Researcher: A phenylalanine on a helix of HypA, a bacterial hydrogenase maturation factor, sits amid the site that this 73-residue minibinder covers.

The target is: MHEMAITQSVVDAIVARLGEAAVKTVRLEIGRLSGVVPDSVRFCFDVLCTGTSLEGARLDIAEPAGRARCRDCGEEFGLDDFIVLCPCGSADAEVLTGRELRITSVEV

The starting binder is: QHHISKELHRLLKEALKKLKELRSYPGVSKRTIKMAKKFIIKAYDESHDEELAIRFARFAIDFLDEQLEEARQ

Structure prediction before any mutation:
Amino acid sequence: MHEMAITQSVVDAIVARLGEAAVKTVRLEIGRLSGVVPDSVRFCFDVLCTGTSLEGARLDIAEPAGRARCRDCGEEFGLDDFIVLCPCGSADAEVLTGRELRITSVEV
Amino acid sequence: QHHISKELHRLLKEALKKLKELRSYPGVSKRTIKMAKKFIIKAYDESHDEELAIRFARFAIDFLDEQLEEARQ
Repeated sequence: MHEMAITQSVVDAIVARLGEAAVKTVRLEIGRLSGVVPDSVRFCFDVLCTGTSLEGARLDIAEPAGRARCRDCGEEFGLDDFIVLCPCGSADAEVLTGRELRITSVEV
Repeated sequence: QHHISKELHRLLKEALKKLKELRSYPGVSKRTIKMAKKFIIKAYDESHDEELAIRFARFAIDFLDEQLEEARQ
């Protein structure tokens, strides 16, 4: 459900910028903390692009891991999906990566 | 929660494969392709109710098979 709507938004954004131009490659970033499943996006993309100028475009998906930096101790640490908690015990951290959901490039 | 069962996943992949094949026939209308896409999207959107989603997915496959049979003539 979310992936179909998200993927439709991606397709719409590309068409809005490029019109009917043939597209060779679409590159996405879908962070591992985004809650969006890349394989589902691939399926939705294939369905949505069939019969359009995007048909046949290669879809490259990068999946950045979750990472944060503690503001108390300065350490960079890995994140799972749940709680931002530094190994030092601090909850005061900046999420650096893992929440991406964006188009990084489109190649024509 | 976006759980897609193995059975539904298999049917959706089968439907997509048939959609791509149907698209390869020059005599198939844009309306027919749009209808087939709509049925696949509906099956995907009902994935929270596996029994209902499987029924939609099988309907999509049946529709695609009918259109493929017509296109091959």

How do the two meet?

Modeller: That residue, target Phe43, is surrounded by Leu12 and Leu16 from the binder's first helix and Ile40 and Tyr44 from its second. The site extends to target Met4 on one side and Val47, Leu48 and Thr50 on the other. All structures and binding effects here are computed, and it would take experiments to confirm them.

Researcher: What does Lys37Tyr do in the binder's second helix?

Modeller: It is predicted to impair binding severely. Lys37 rests against target Leu48 and hydrogen-bonds to the backbone of Leu48 and Thr50, whereas the mutant has no reliable bound arrangement. A rigid ring probably cannot replace a flexible amine reaching toward backbone carbonyls. The starting design remains the current lead.

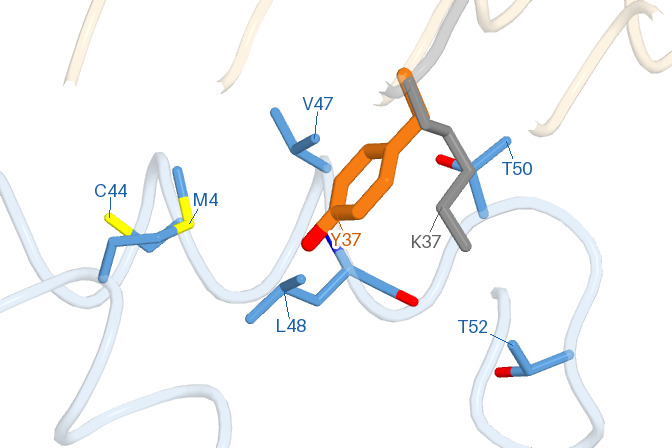
Lys37Tyr laid onto the earlier design's pose near target Leu48 and Thr50, with the old side chain gray, the new one orange and target residues blue. The close-ups each come from a single predicted structure, whose polar contacts are dashed; the description keeps to bonds found in a majority of the models.

Researcher: And Tyr44Phe/Asp45Asn/Asp62Glu?

Modeller: Predicted affinity increases, and this becomes the current lead. Phe44 contacts target Met4, Phe43 and Cys44, as the tyrosine does. Position 45 loses its charge and still grazes target Met4, while 62, in the third helix, stays off the interface. Dropping the hydroxyl may suit this nonpolar patch, but no substitution is isolated.

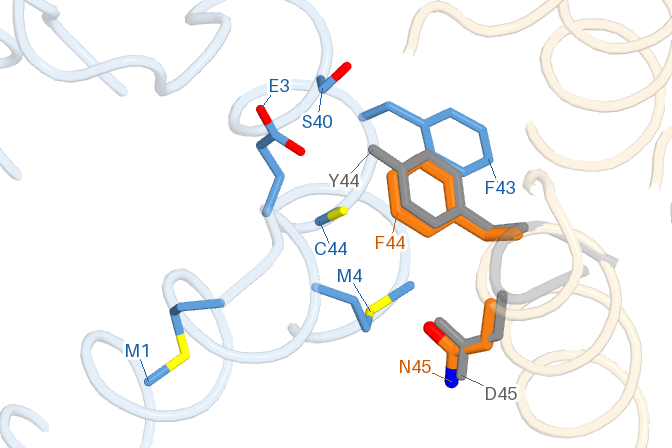
Tyr44Phe and Asp45Asn beside target Met4, Phe43 and Cys44.

Researcher: What about Gln1Asn?

Modeller: It is predicted to be tolerated, without gain. Neither amide holds a lasting target contact from the tip of the chain, and Gln1 stays.

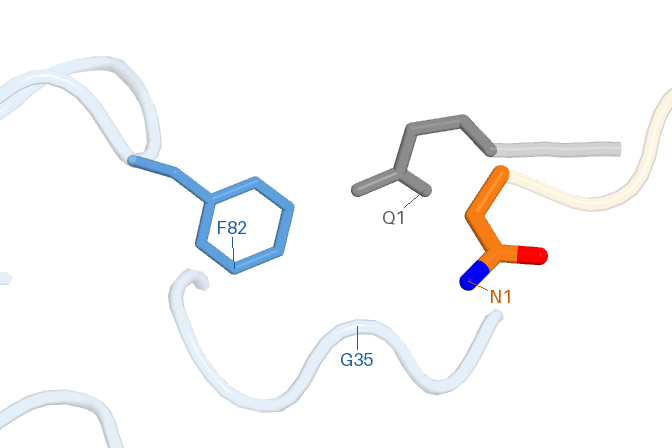
Gln1Asn with target Gly35 and Phe82.

Researcher: How does Tyr25Phe fare?

Modeller: Predicted affinity is essentially unchanged. This loop position does not engage HypA with or without its hydroxyl, and the substitution is not kept.

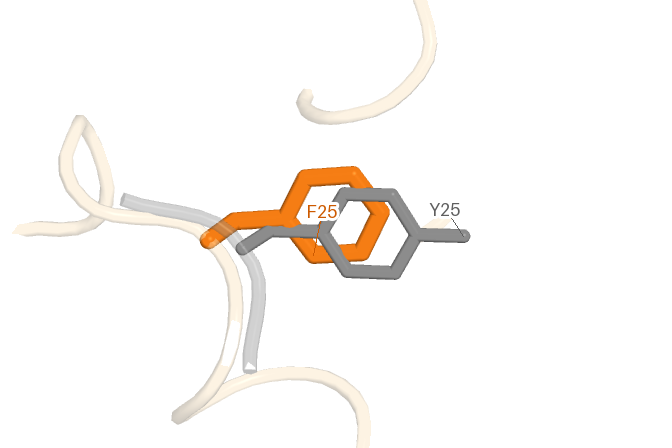
Tyr25Phe, with no target residue close enough to draw.

Researcher: And Gly27Asn, in the same loop?

Modeller: It is computed to be neutral. The added side chain finds no regular partner on the target, and the current lead keeps its glycine.

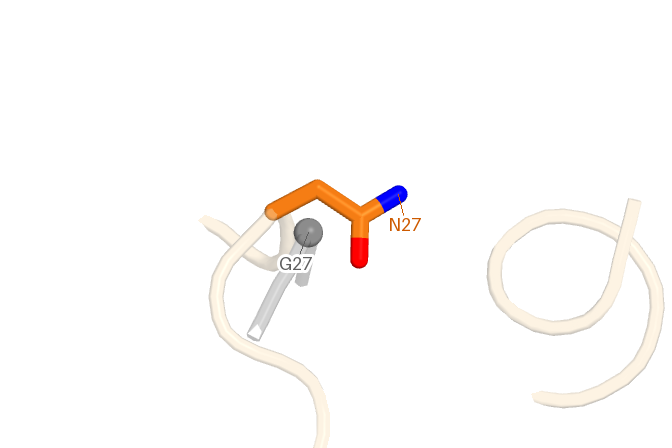
Gly27Asn, with no target residue in drawing range.

Researcher: What happens with Leu16Ile/Arg23Lys/Phe44Tyr/Asn45Glu?

Modeller: The combination is predicted to be highly damaging and is dropped. In the current lead, Leu16 lies across target Phe43, Asp46 and Val47, and Arg23 forms a salt bridge with target Glu55. The mutant cannot be placed with confidence. Tyr44 is compatible with the starting complex, so altered branching at 16 or the longer acid at 45 may contribute, but the cause is unresolved.

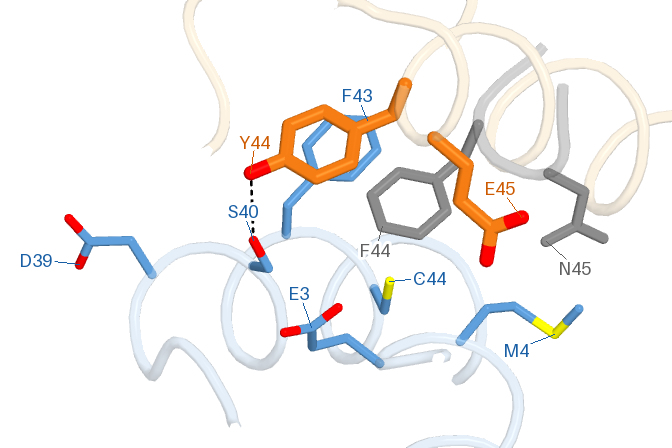
Phe44Tyr and Asn45Glu near target Glu3, Met4, Phe43 and Cys44.

Researcher: What of Gln1Asn/Leu16Ala/Leu68Ile?

Modeller: Predicted affinity decreases, so the current lead stands. Ala16 only skims target Phe43, Asp46 and Val47, and binder Ile41 loses its contact with Val47. Asn1 brushes target Met1 but is neutral alone, and position 68 is outside the interface. The missing leucine bulk is therefore the likeliest cause.

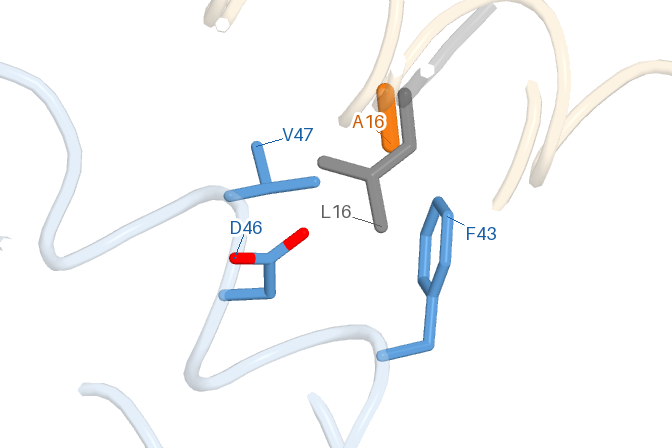
Leu16Ala opposite target Phe43, Asp46 and Val47.

Researcher: And Arg23Tyr/Ile40Leu/Asn45Ser?

Modeller: This mutant is computed to be strongly unfavorable and is set aside. No dependable complex emerges. Tyrosine cannot make the salt bridge to target Glu55, leucine reshapes a side chain seated on target Phe43 and Val47, and serine shortens a marginal contact. Their effects cannot be separated.

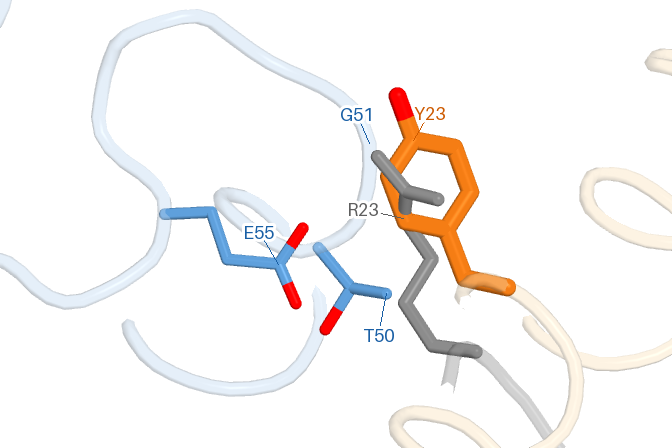
Arg23Tyr near target Thr50, Gly51 and Glu55.

Researcher: What does Lys37Gln do?

Modeller: Predicted affinity decreases sharply, and Lys37 stays. The lysine lies along target Val47, Leu48 and Thr50, bonding to the backbone of the latter two; with glutamine, the binder's placement becomes uncertain. Glutamine can also donate hydrogen bonds, so lysine's reach or charge probably matters. The end of a helix, as here on the target, exposes carbonyls that suit a positive group.

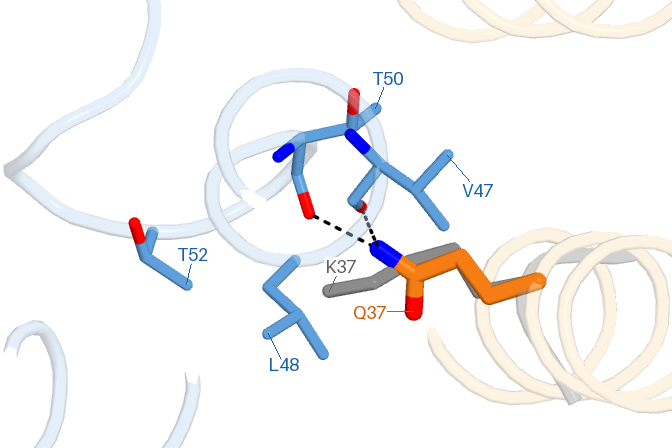
Lys37Gln beside target Val47, Leu48 and Thr50.

Researcher: How about Phe59Leu?

Modeller: It is predicted to be tolerated, with no advantage, and is not adopted. Neither side chain at this third-helix position consistently touches HypA.

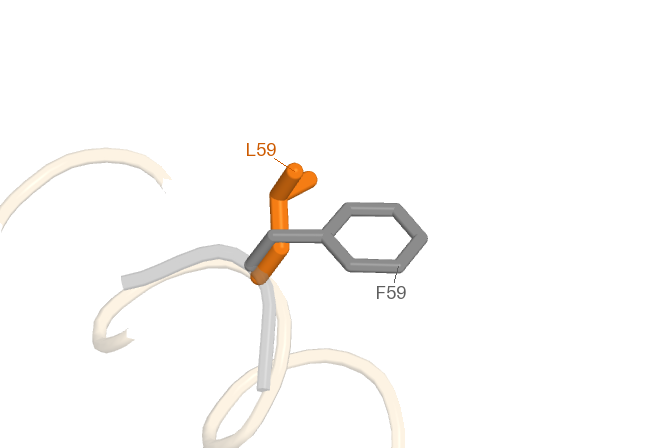
Phe59Leu, with no target residue near enough to show.

Researcher: And Gln1Met/Lys20Glu/Lys37Gln/Ile41Trp?

Modeller: The set is predicted to impair binding greatly and is discarded. It yields no trustworthy complex, which Lys37Gln alone could explain. In addition, Glu20 replaces a salt bridge to target Asp46 with a like charge, and tryptophan may crowd the place where Ile41 meets target Met4 and Val47.

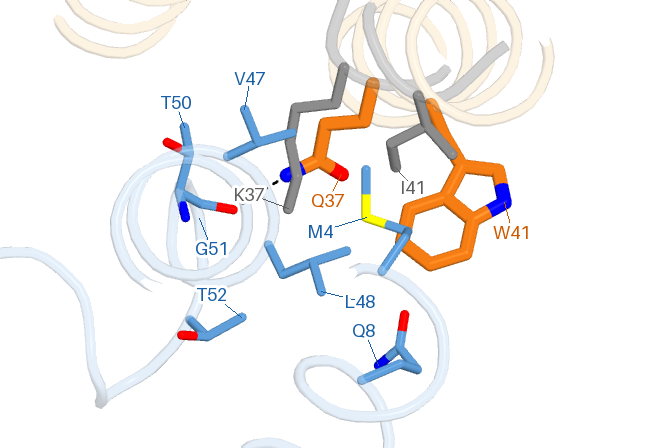
Lys37Gln and Ile41Trp with target Met4, Val47, Leu48 and Thr50.

Researcher: What comes of Arg23Ala/Met35Glu/Ile41Ser/Glu46Ala?

Modeller: It is predicted to improve binding, and all four substitutions enter the current lead. Ala23 gives up the salt bridge to target Glu55 and only grazes Thr50 and Gly51. Ser41 keeps target Met4 but loses Val47, while binder positions 35 and 46 make no lasting contact. Elsewhere, binder His2, Leu19 and Phe44 gain contacts with target Met1, Val47 and Glu3, respectively. Smaller side chains may let the helices settle differently, though no single change can take the credit.

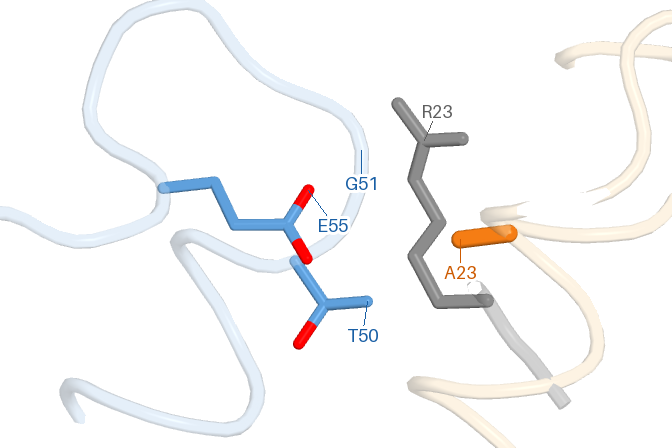
Arg23Ala beside target Thr50, Gly51 and Glu55.

Researcher: What about His9Met, in the first helix?

Modeller: It is computed to be favorable and is carried forward. Neither residue has a persistent target contact, so the contacts do not explain the gain.

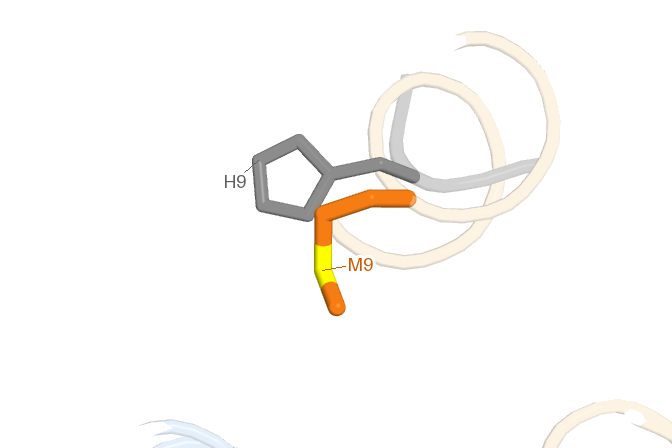
His9Met, with no target residue close enough to appear.

Researcher: And Ser41Asn?

Modeller: That is predicted to be very damaging, so Ser41 stays. Both residues touch target Met4, leaving the loss unexplained. Size alone is an unlikely reason, since isoleucine fits here in earlier designs; the amide may lack hydrogen-bond partners on this nonpolar surface.

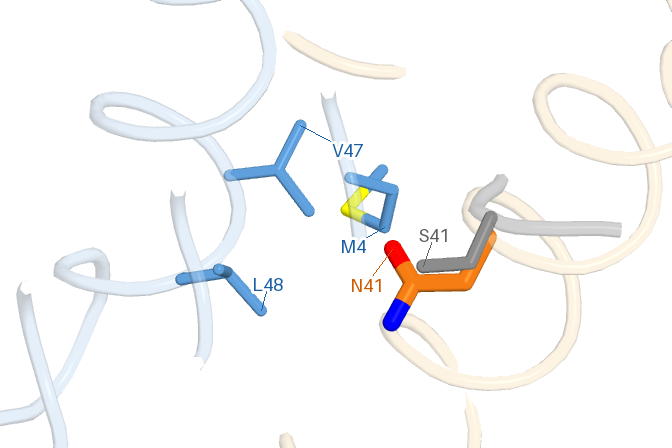
Ser41Asn near target Met4, Val47 and Leu48.

Researcher: How does Leu16His/Ser41Glu/Phe44Leu compare?

Modeller: Predicted affinity decreases steeply, and the current lead is retained. His16 keeps the leucine's neighbors and adds hydrogen bonds to target Thr50 and the Asp46 backbone, while Glu41 still meets target Met4. Leu44, however, loses the ring's contacts with target Glu3, Ser40 and Cys44. Binder Leu19 also parts from target Val47, and binder Ile40 from target Phe43. The new hydrogen bonds apparently cannot offset poorer packing and added polarity.

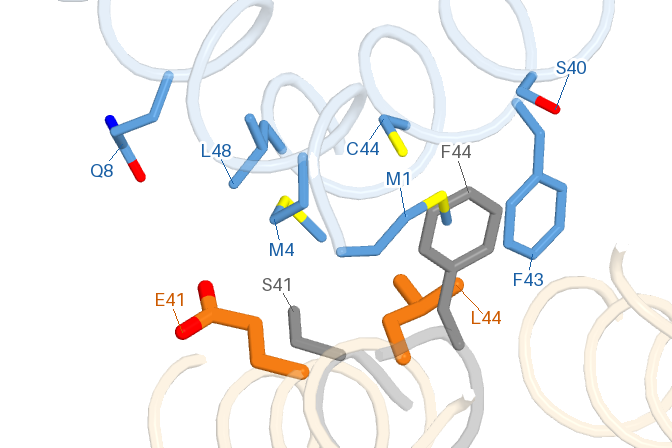
Phe44Leu and Ser41Glu with target Met4, Ser40, Phe43 and Cys44.

Researcher: What about Leu12Asp/Lys37Val/Phe44Val?

Modeller: It is computed to be highly unfavorable and is not kept. The binder has no convincing position on HypA. Aspartate puts a charge where Leu12 meets target Phe43, Val37 cannot supply lysine's hydrogen bonds, and Val44 is much smaller than the ring it replaces. Any of these could contribute.

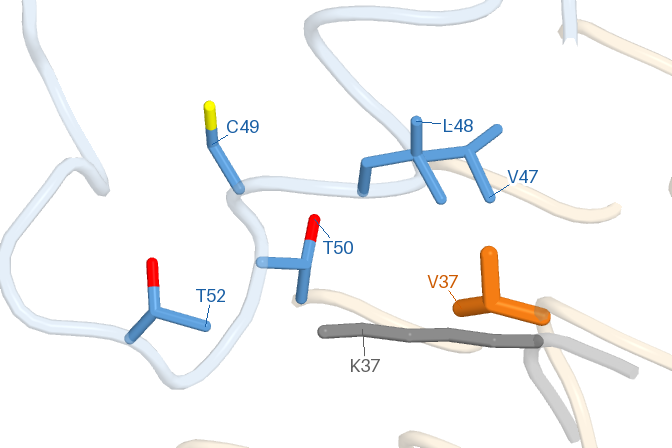
Lys37Val laid onto the earlier design's pose, near target Val47, Leu48 and Thr50.

Researcher: And Ile4Phe/Leu12Val/Phe44Leu/Asn45Tyr?

Modeller: This mutant is predicted to impair binding severely, leaving the current lead in place. Its bound geometry is uncertain. Two side chains on target Phe43 shrink, while large rings replace binder Ile4 and Asn45, which lightly touch target Ser40 and the Met1 and Met4 pair, respectively. Lost central packing and crowding at the edge are both plausible.

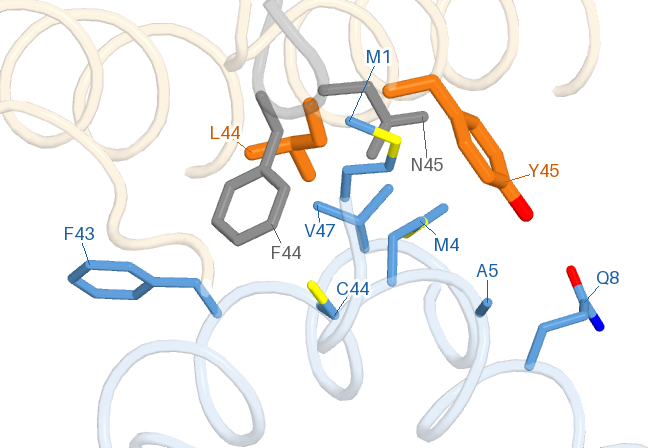
Phe44Leu and Asn45Tyr near target Met1, Met4, Phe43 and Cys44.

Researcher: Which design is best overall?

Modeller: The one carrying His9Met/Arg23Ala/Met35Glu/Ile41Ser/Tyr44Phe/Asp45Asn/Glu46Ala/Asp62Glu. Together these are predicted to improve binding greatly over the start, with a confidently modelled interface.

Its sequence is: QHHISKELMRLLKEALKKLKELASYPGVSKRTIKEAKKFISKAFNASHDEELAIRFARFAIEFLDEQLEEARQ

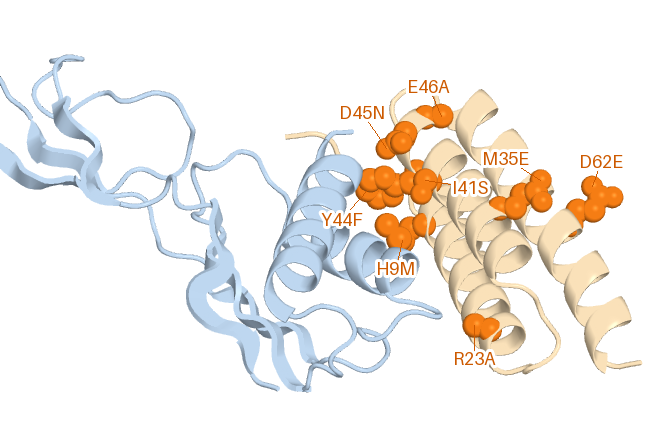
The whole final complex, with the target pale blue, the binder pale orange and side chains that differ from the start as orange spheres.

Researcher: What does this target want from a binder?

Modeller: The predictions favor a nonpolar face around target Phe43 and Val47, built from binder Leu12, Leu16, Leu19 and Ile40, with an aromatic Phe44 spanning target Met4, Phe43 and Cys44. That view rests on contacts and combined substitutions. Single substitutions more directly support Lys37, whose long, positive side chain bonds to the backbone of target Leu48 and Thr50, and serine over asparagine at binder position 41.

The salt bridge to target Glu55 appears dispensable, at least alongside the changes accompanying Ala23. The predictions argue against replacing Lys37, shrinking Phe44, or making Leu12 and Leu16 smaller or polar, even where new hydrogen bonds appear.